# Side-chain substitutions in a minibinder against a YbaB/EbfC protein

The site posed a problem of mixed chemistry: aromatic and aliphatic side chains lay among charged ones, across both helices and loops. Covering nonpolar surface releases water favorably, but covering a charge without supplying a partner is costly. The target was a YbaB/EbfC DNA-binding family protein from Actinokineospora auranticolor, and the starting design was a 67-residue minibinder that faced it with two helices.

Target sequence: MERQIDEWATQVRAKAETYQRLNTEMDSITGTGEAAGGDVRVTVNRAGVVTALELPEQLSGMRGPTLSGEIMRAIQRAQATLGDKVVGLMRERVPEDTASIATTADAYARQFPDVDGESDTPATPTPKPPTTTDDLDSFDANAFRTVFDNPDQF

Starting binder: SRAREIFERMLRELEEKFRKFQEKFRKKMEEAEEEGNEDAKRELEMDFLVKYMMYNAIKNDLVEQIR

Computed backbone of the complex, before any changes:
């Protein structure tokens, strides 16, 4: 009985480590997109937040409204690359979790559609990144270690 | 059985810890919404998705042990 519970706790810890590792690897996923013949390049993180905007030293001949449109296109193109990368990583790390993979694929397709028309525009990016240092990072299998490490309390 | 009682207690603890996480997530989403910070909302939603996947995977294993 105690050995059976200890074996289960070991399996849960391993599974939690797999998902923590997946989350860490997903944090490094980026998307890139270009517009204006390559003059505009945008990089987004896995959440679709713009982290870099690159323009050439000389941006000749382009009116402000045209540049604004090209920047928005580059953002949309960058965001549209994320779904395949995230889903690909999930298929590599947790291939058995087909429900989570399907849910994630659907979420990325809805939030970052791959369109070539002018019917959709991405949300305007903001310069302020969200914080992740709060208790939101506290949920993992380590949160249950007190219970799992001392089953004789029962 | 005693093993089942231990697993049931572990399930209650898992649910409570996830509920605490959900409450903190809700508060962070409200703060981001009040600031109009759509980037923060998007980052929070993606973090929640991964944490929810982990919670469901562990919960499903635990429920299997109780059956």
């Amino acid at each position: 009985m105690e050995r059976q519970i200890d074996e289960w706790a070991t399996q849960v810890r391993a599974k939690a480590e797999t998902y923590q590792r997946l989350n860490t690897e997903m944090d490094s996923i980026t998307g890139t997109g270009e517009a204006a013949g390559g003059d505009v390049r945008v990089t987004v993180n896995r959440a679709g937040v713009v982290t870099a905007l690159e323009l050439p030293e000389q941006l000749s001949g382009m009116r402000g409204p045209t540049l604004s449109g090209e920047i928005m296109r580059a953002i949309q193109r960058a965001q549209a690359t994320l779904g395949d990368k995230v889903v690909g990583l999930m298929r590599e790390r947790v291939p058995e979790d087909t429900a989570s993979i399907a849910t994630t694929a659907d979420a990325y397709a809805r939030q970052f559609p791959d369109v070539d028309g002018e019917s959709d525009t991405p949300a305007t990016p903001t310069p302020k990144p969200p914080t992740t240092t709060d208790d939101l990072d506290s949920f993992d299998a380590n949160a249950f270690r007190t219970v799992f490490d001392n089953p004789d309390q029962f | 059985s005693r093993a089942r009682e231990i697993f049931e207690r572990m399930l209650r603890e898992l649910e409570e810890k996830f509920r605490k996480f959900q409450e903190k997530f809700r508060k962070k989403m409200e703060e981001a919404e009040e600031e109009g910070n759509e980037d923060a909302k998007r980052e929070l939603e993606m973090d929640f998705l991964v944490k929810y996947m982990m919670y469901n995977a562990i919960k499903n294993d635990l429920v299997e042990q109780i059956r």

All structures and outcomes were computed, and none was confirmed by experiment. Each mutant was made from, and compared with, the best design so far.

## N37D+D47K+V50D

This mutant was predicted to be an improved binder and was carried forward. Binder Asp47 had only grazed the target, whereas Lys47 lay against target Leu136 and formed a salt bridge with Asp137. Binder Asp50 gave up valine's contact with target Met26 but paired with Arg46, despite the like charge of nearby Asp27. Binder position 37, in a loop, made no steady contact. The new charge pairs probably helped, though neither was tested alone.

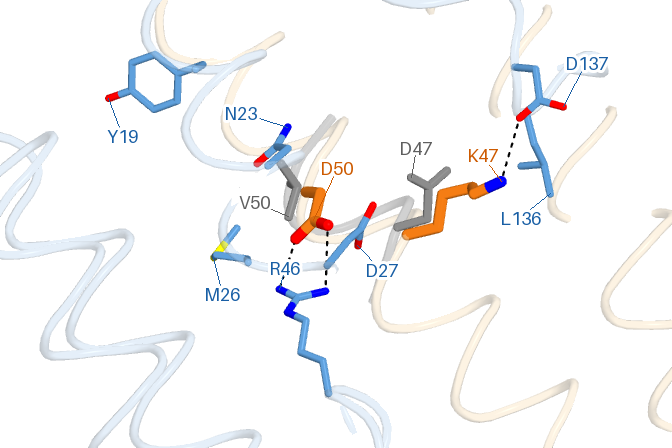
V50D and D47K near target Asn23, Asp27, Arg46, Leu136 and Asp137, with old side chains gray, new ones orange and target residues blue. The close-ups each come from a single predicted structure, whose polar contacts are dashed; the text follows the consensus of the predictions, so the two can differ.

## E13R

Predicted target engagement improved, and the substitution was kept. In the first helix, glutamate had scarcely reached target Val147 and Phe154, while arginine rested on Val147. A positive charge may also have suited this acidic stretch of the target. The pose shifted, adding hydrogen bonds from binder Lys17 to target Thr146 and binder Lys24 to target Ser138, so the benefit need not have been local.

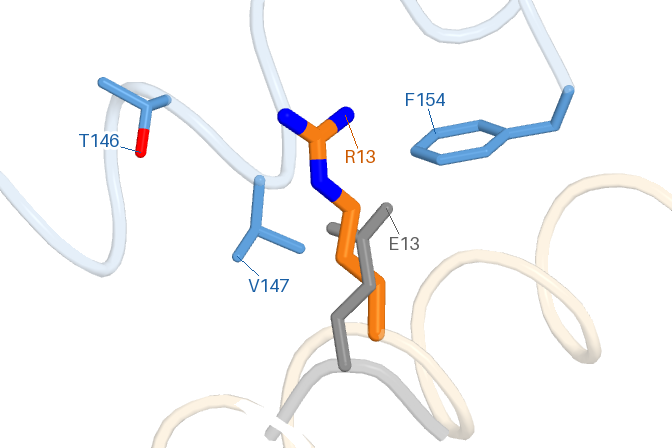
E13R with target Thr146, Val147 and Phe154.

## E43T+K51F+L62W

Predicted affinity decreased sharply, and the mutant was discarded. In the second helix, Glu43 had hydrogen-bonded to target Asn45 and Thr131, bonds that the shorter threonine did not make. Binder Phe51 found target Ala141 and Phe144 but lacked lysine's bond to the Phe139 backbone. Binder Trp62 kept target Trp8 and lost Phe148. The pose shifted, and larger aromatic groups apparently failed to compensate for the losses.

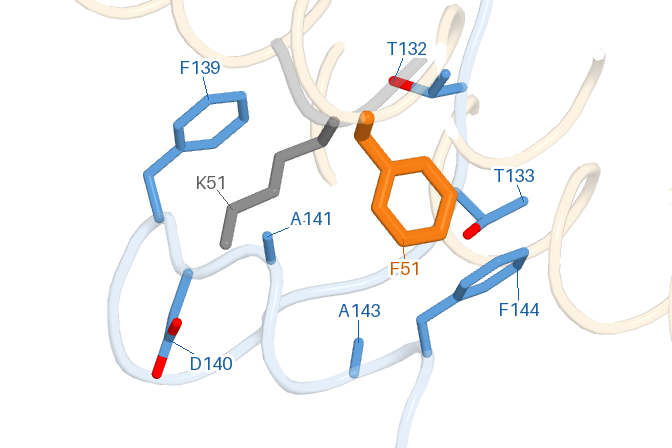
K51F with target Phe139, Asp140, Ala141 and Phe144.

## L44M+M54Q+L62K

This mutant was expected to grip far more loosely and was dropped; no reliable pose emerged. Binder Leu44 had been peripheral, but Met54 had nestled among target Ala16, Tyr19, Phe139 and Phe144, and binder Leu62 against target Trp8 and Phe148. Polar groups at these two largely nonpolar sites were the likelier causes.

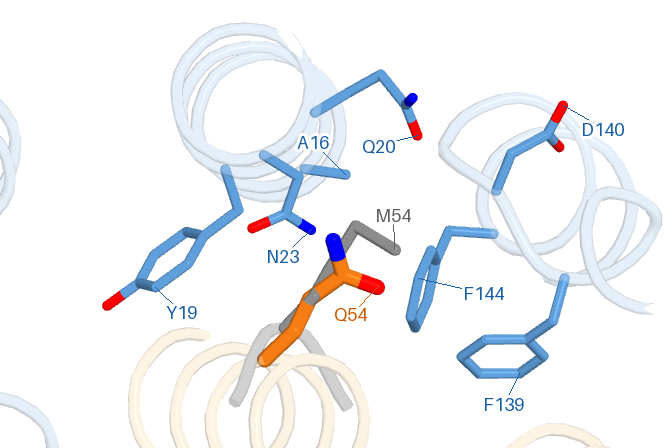
M54Q laid onto the earlier pose, with target Ala16, Tyr19, Phe139 and Phe144.

## F7A+R42D+M54Q

With these substitutions, predicted binding weakened greatly, and none was kept. The complex could not be modelled with confidence. F7A removed a ring from target Ile5 and Trp8, and R42D reversed a charge beside target Gln111 and Phe112. M54Q again put an amide among aromatic rings, which strengthened the suspicion against it without isolating it.

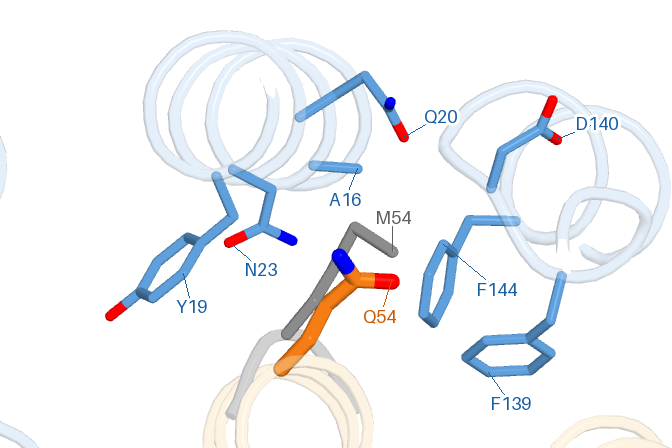
M54Q on the earlier pose, near target Tyr19, Phe139, Asp140 and Phe144.

## M10Y+M46F

The computed verdict was better binding, and both substitutions were retained. Binder Tyr10 kept methionine's contacts with target Trp8, Phe148 and Pro151, added Ile5, and hydrogen-bonded to the Phe148 backbone. Binder Phe46 extended from target Ala47 and Tyr108 to Gln111 and Phe112. Each ring plausibly covered its aromatic patch more fully than methionine had.

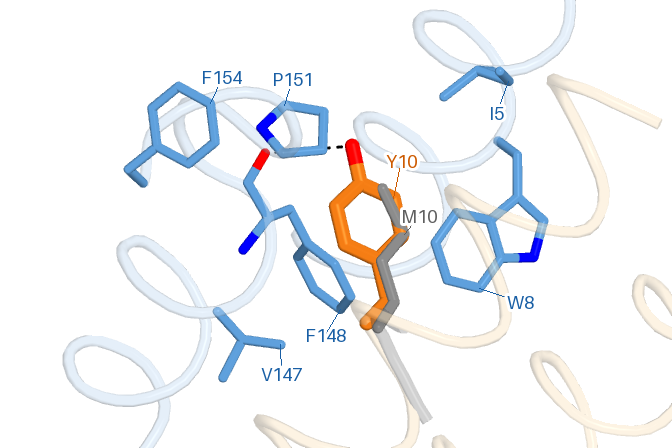
M10Y with target Ile5, Trp8, Phe148 and Pro151.

## A3E+L62I

The prediction was for an improved binder, which became the best design so far. Binder Glu3 only brushed target Met1, where alanine had packed. Binder Leu62 had by now lost touch with target Phe148, and Ile62 reached both it and Trp8. This better nonpolar fit offered the clearer explanation, although A3E could have contributed.

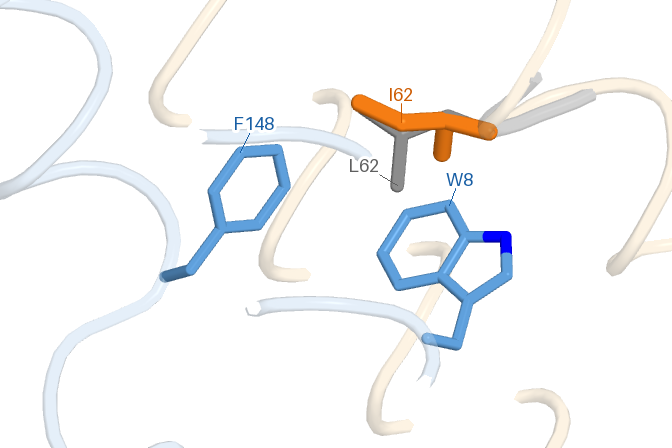
L62I with target Trp8 and Phe148.

## F7M+F18Y+D61N

Modelled engagement was greatly reduced, with no dependable pose, and the mutant was rejected. The substitutions removed a ring from target Ile5 and Trp8, added a hydroxyl near target Phe139, and neutralized the binder aspartate paired with target Lys15. Each looked conservative, yet any could have disturbed a useful interaction.

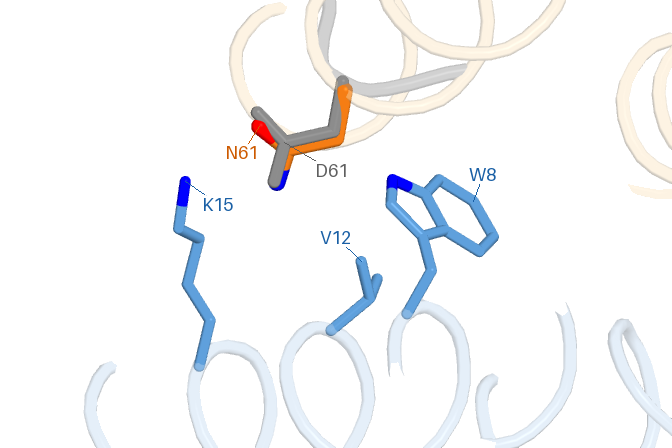
D61N laid onto the earlier pose, with target Trp8, Val12 and Lys15.

## M53I

Predicted affinity was maintained, so the best design so far stood. In the second helix, isoleucine kept target Tyr19 and Ser100 but lost methionine's reach to Leu22 and Met90. Those additional contacts seemed dispensable.

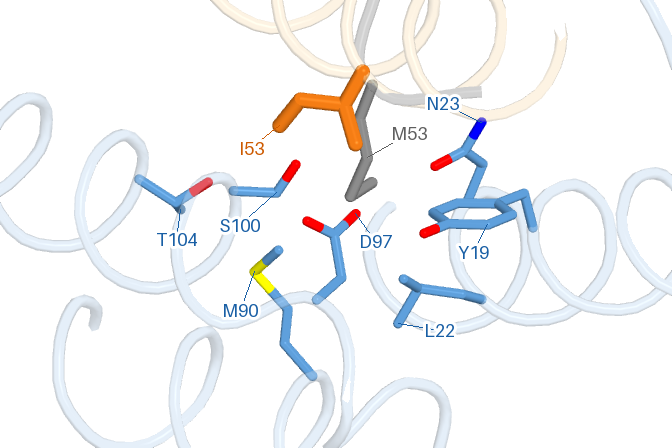
M53I with target Tyr19, Leu22, Met90 and Ser100.

## R9L+K28S+K47H

This mutant was expected to grip about as tightly and was not adopted. Binder Leu9 lost arginine's hydrogen bond to the target Pro151 backbone, and binder Ser28 lost lysine's salt bridge with target Asp135. Binder His47 exchanged salt bridges with target Asp27 and Asp137 for packing on Thr133 and a bond to the Leu136 backbone. The lost charge pairs were apparently either unimportant or compensated.

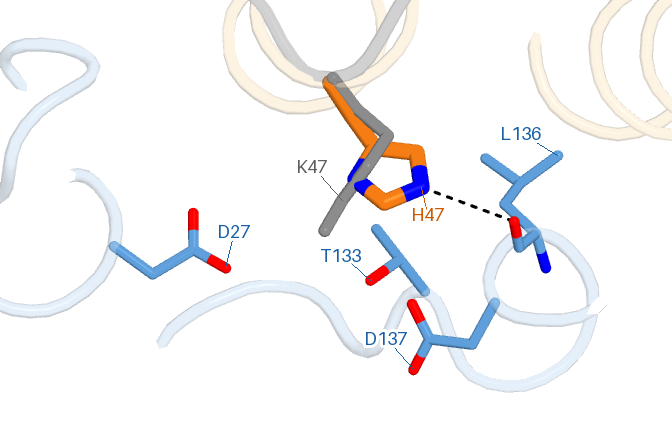
K47H with target Asp27, Thr133, Leu136 and Asp137.

## I6V+I58V

Predicted binding stayed about the same, and both isoleucines remained. Binder Val6 kept target Ile5 and traded Pro151 for Phe154. Binder Val58 held target Val12 and Phe144 but released Lys15, Ala16 and Phe148. Modest trimming seemed tolerable where the side chains stayed nonpolar.

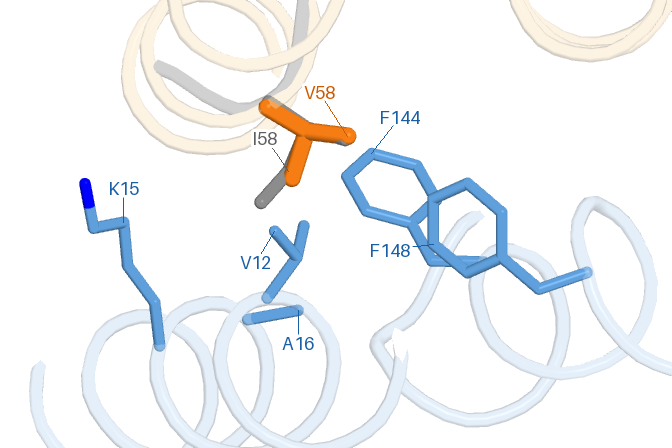
I58V with target Val12, Lys15, Ala16, Phe144 and Phe148.

## Y10R+Y55H+A57T

The computed verdict was much worse binding, and the mutant was set aside. Binder Arg10 retained only target Phe148 from tyrosine's broad patch, and binder His55 largely withdrew from target Phe139. Binder Thr57 hydrogen-bonded to target Asn23, where alanine had rested on Tyr19. The pose shifted, and binder Phe7 left target Ile5 and Trp8. Lost aromatic packing was a plausible cause.

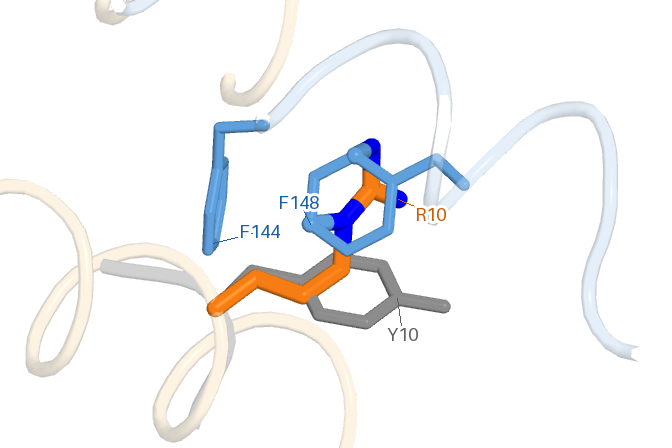
Y10R with target Phe144 and Phe148, the old binder laid onto the new pose.

## R42N

This was predicted to be an equivalent binder and was not kept. In the second helix, arginine had bonded to the target Ala47 backbone and lain against Gln111 and Phe112, whereas asparagine made only glancing contact. Arginine therefore seemed to add little here.

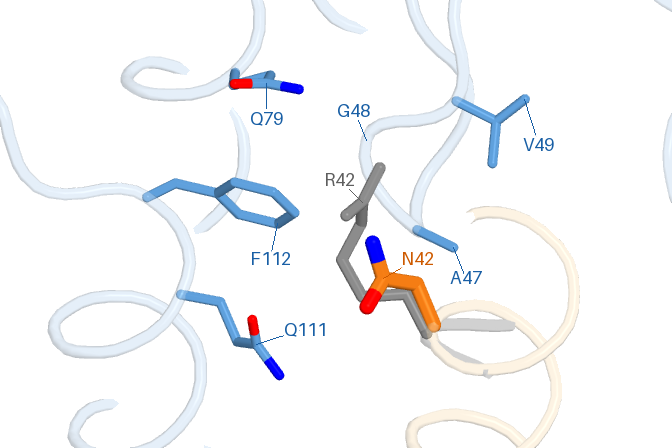
R42N with target Ala47, Gln111 and Phe112.

## R9Q+K17H

Predicted engagement was comparable, leaving the best design so far unchanged. Binder Gln9 hydrogen-bonded to target Asp152, replacing arginine's bond to the Pro151 backbone. Binder His17 lost target Ala143 and Val147 but preserved lysine's contacts with Phe139 and Thr146. Neither position appeared to need a full positive charge.

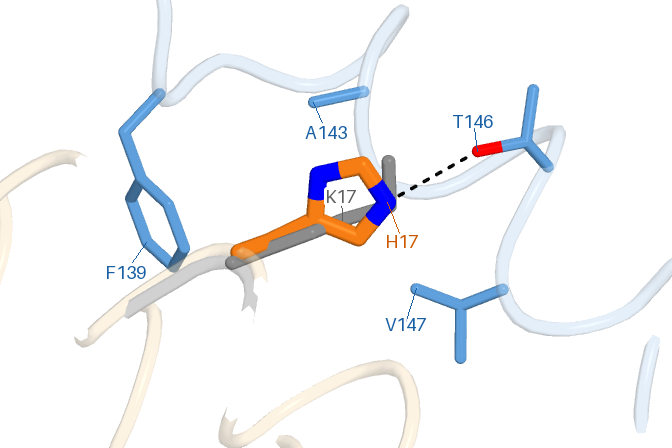
K17H with target Phe139, Ala143, Thr146 and Val147.

## K47S+D50F

Predicted affinity decreased, and the pair was discarded. Binder Ser47 lost lysine's salt bridges and, unlike histidine, offered little packing in return. Binder Phe50 still touched target Asn23 and Met26 but could not pair with Arg46. Removing aspartate's repulsion with target Asp27 apparently did not offset these losses.

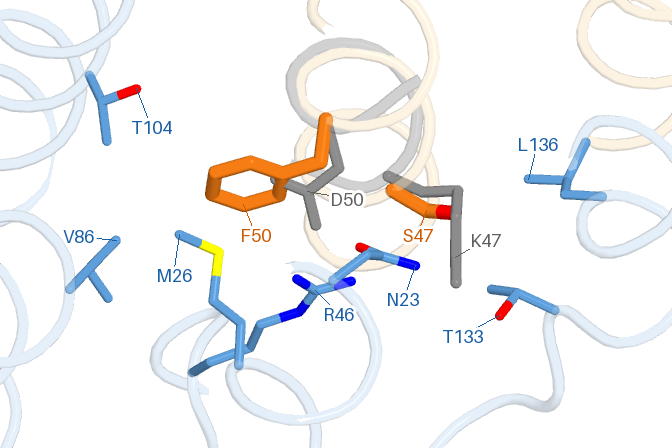
D50F and K47S with target Asn23, Met26, Arg46 and Leu136.

## F18E+F46H+M54Q

The expected grip was far looser, no credible pose was found, and the mutant was rejected. F18E put a charge beside target Phe139, F46H placed a more polar ring by target Tyr108 and Phe112, and M54Q again introduced an amide near target Tyr19 and Phe144. All reduced hydrophobicity, so the blame could not be apportioned.

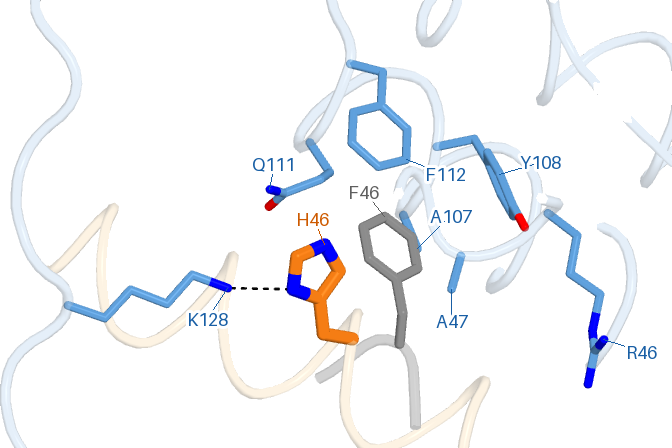
F46H laid onto the earlier pose, with target Ala47, Tyr108, Gln111 and Phe112.

## F21M+I62E

Predicted binding weakened greatly, and neither substitution was kept. Binder Met21 preserved phenylalanine's contacts with target Leu136 and Phe139. Binder Glu62 lost target Phe148 and brought a charge against Trp8, making it the likelier, though unproven, cause.

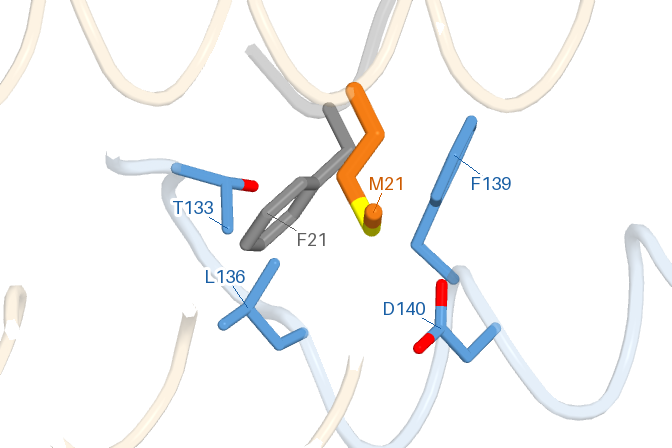
F21M with target Thr133, Leu136, Phe139 and Asp140.

## The resulting design

The best design overall carried A3E+M10Y+E13R+N37D+M46F+D47K+V50D+L62I. It was predicted to bind far better than the starting design, with a confidently modelled interface.

Final binder: SREREIFERYLRRLEEKFRKFQEKFRKKMEEAEEEGDEDAKRELEFKFLDKYMMYNAIKNDIVEQIR

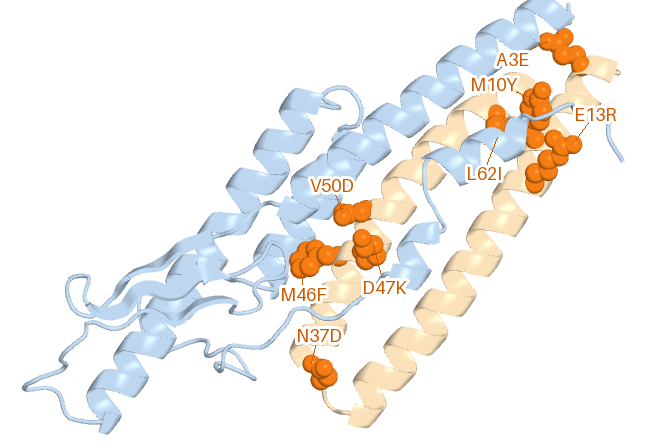
The final complex, with the target pale blue, the binder pale orange and side chains that differ from the start as orange spheres.

## What this target wants from a binder

The predictions favored nonpolar coverage of the target's aromatic patches. Binder Phe7, Tyr10 and Ile62 covered target Trp8, with the latter two also reaching Phe148. Binder Phe18, Phe21, Met54 and Tyr55 gathered around target Phe139, and binder Phe46 met target Tyr108 and Phe112. Most of these preferences were inferred from combined substitutions.

Around those patches, the predictions favored well-matched polar groups: binder Arg13 along the backbone near target Val147, binder Glu43 beside target Asn45 and Thr131, binder Asp50 opposite target Arg46, and binder Asp61 opposite target Lys15. Binder position 47 accepted lysine or histidine against target Leu136. Positions 9, 17, 28 and 42 tolerated loss of charge, and positions 6, 53 and 58 accepted other aliphatic side chains.

The predictions argued against glutamine at binder position 54, charged residues or tryptophan at 62, replacing the contacting aromatic rings with small or more polar groups, and stripping the polar interactions from positions 47 and 50 together.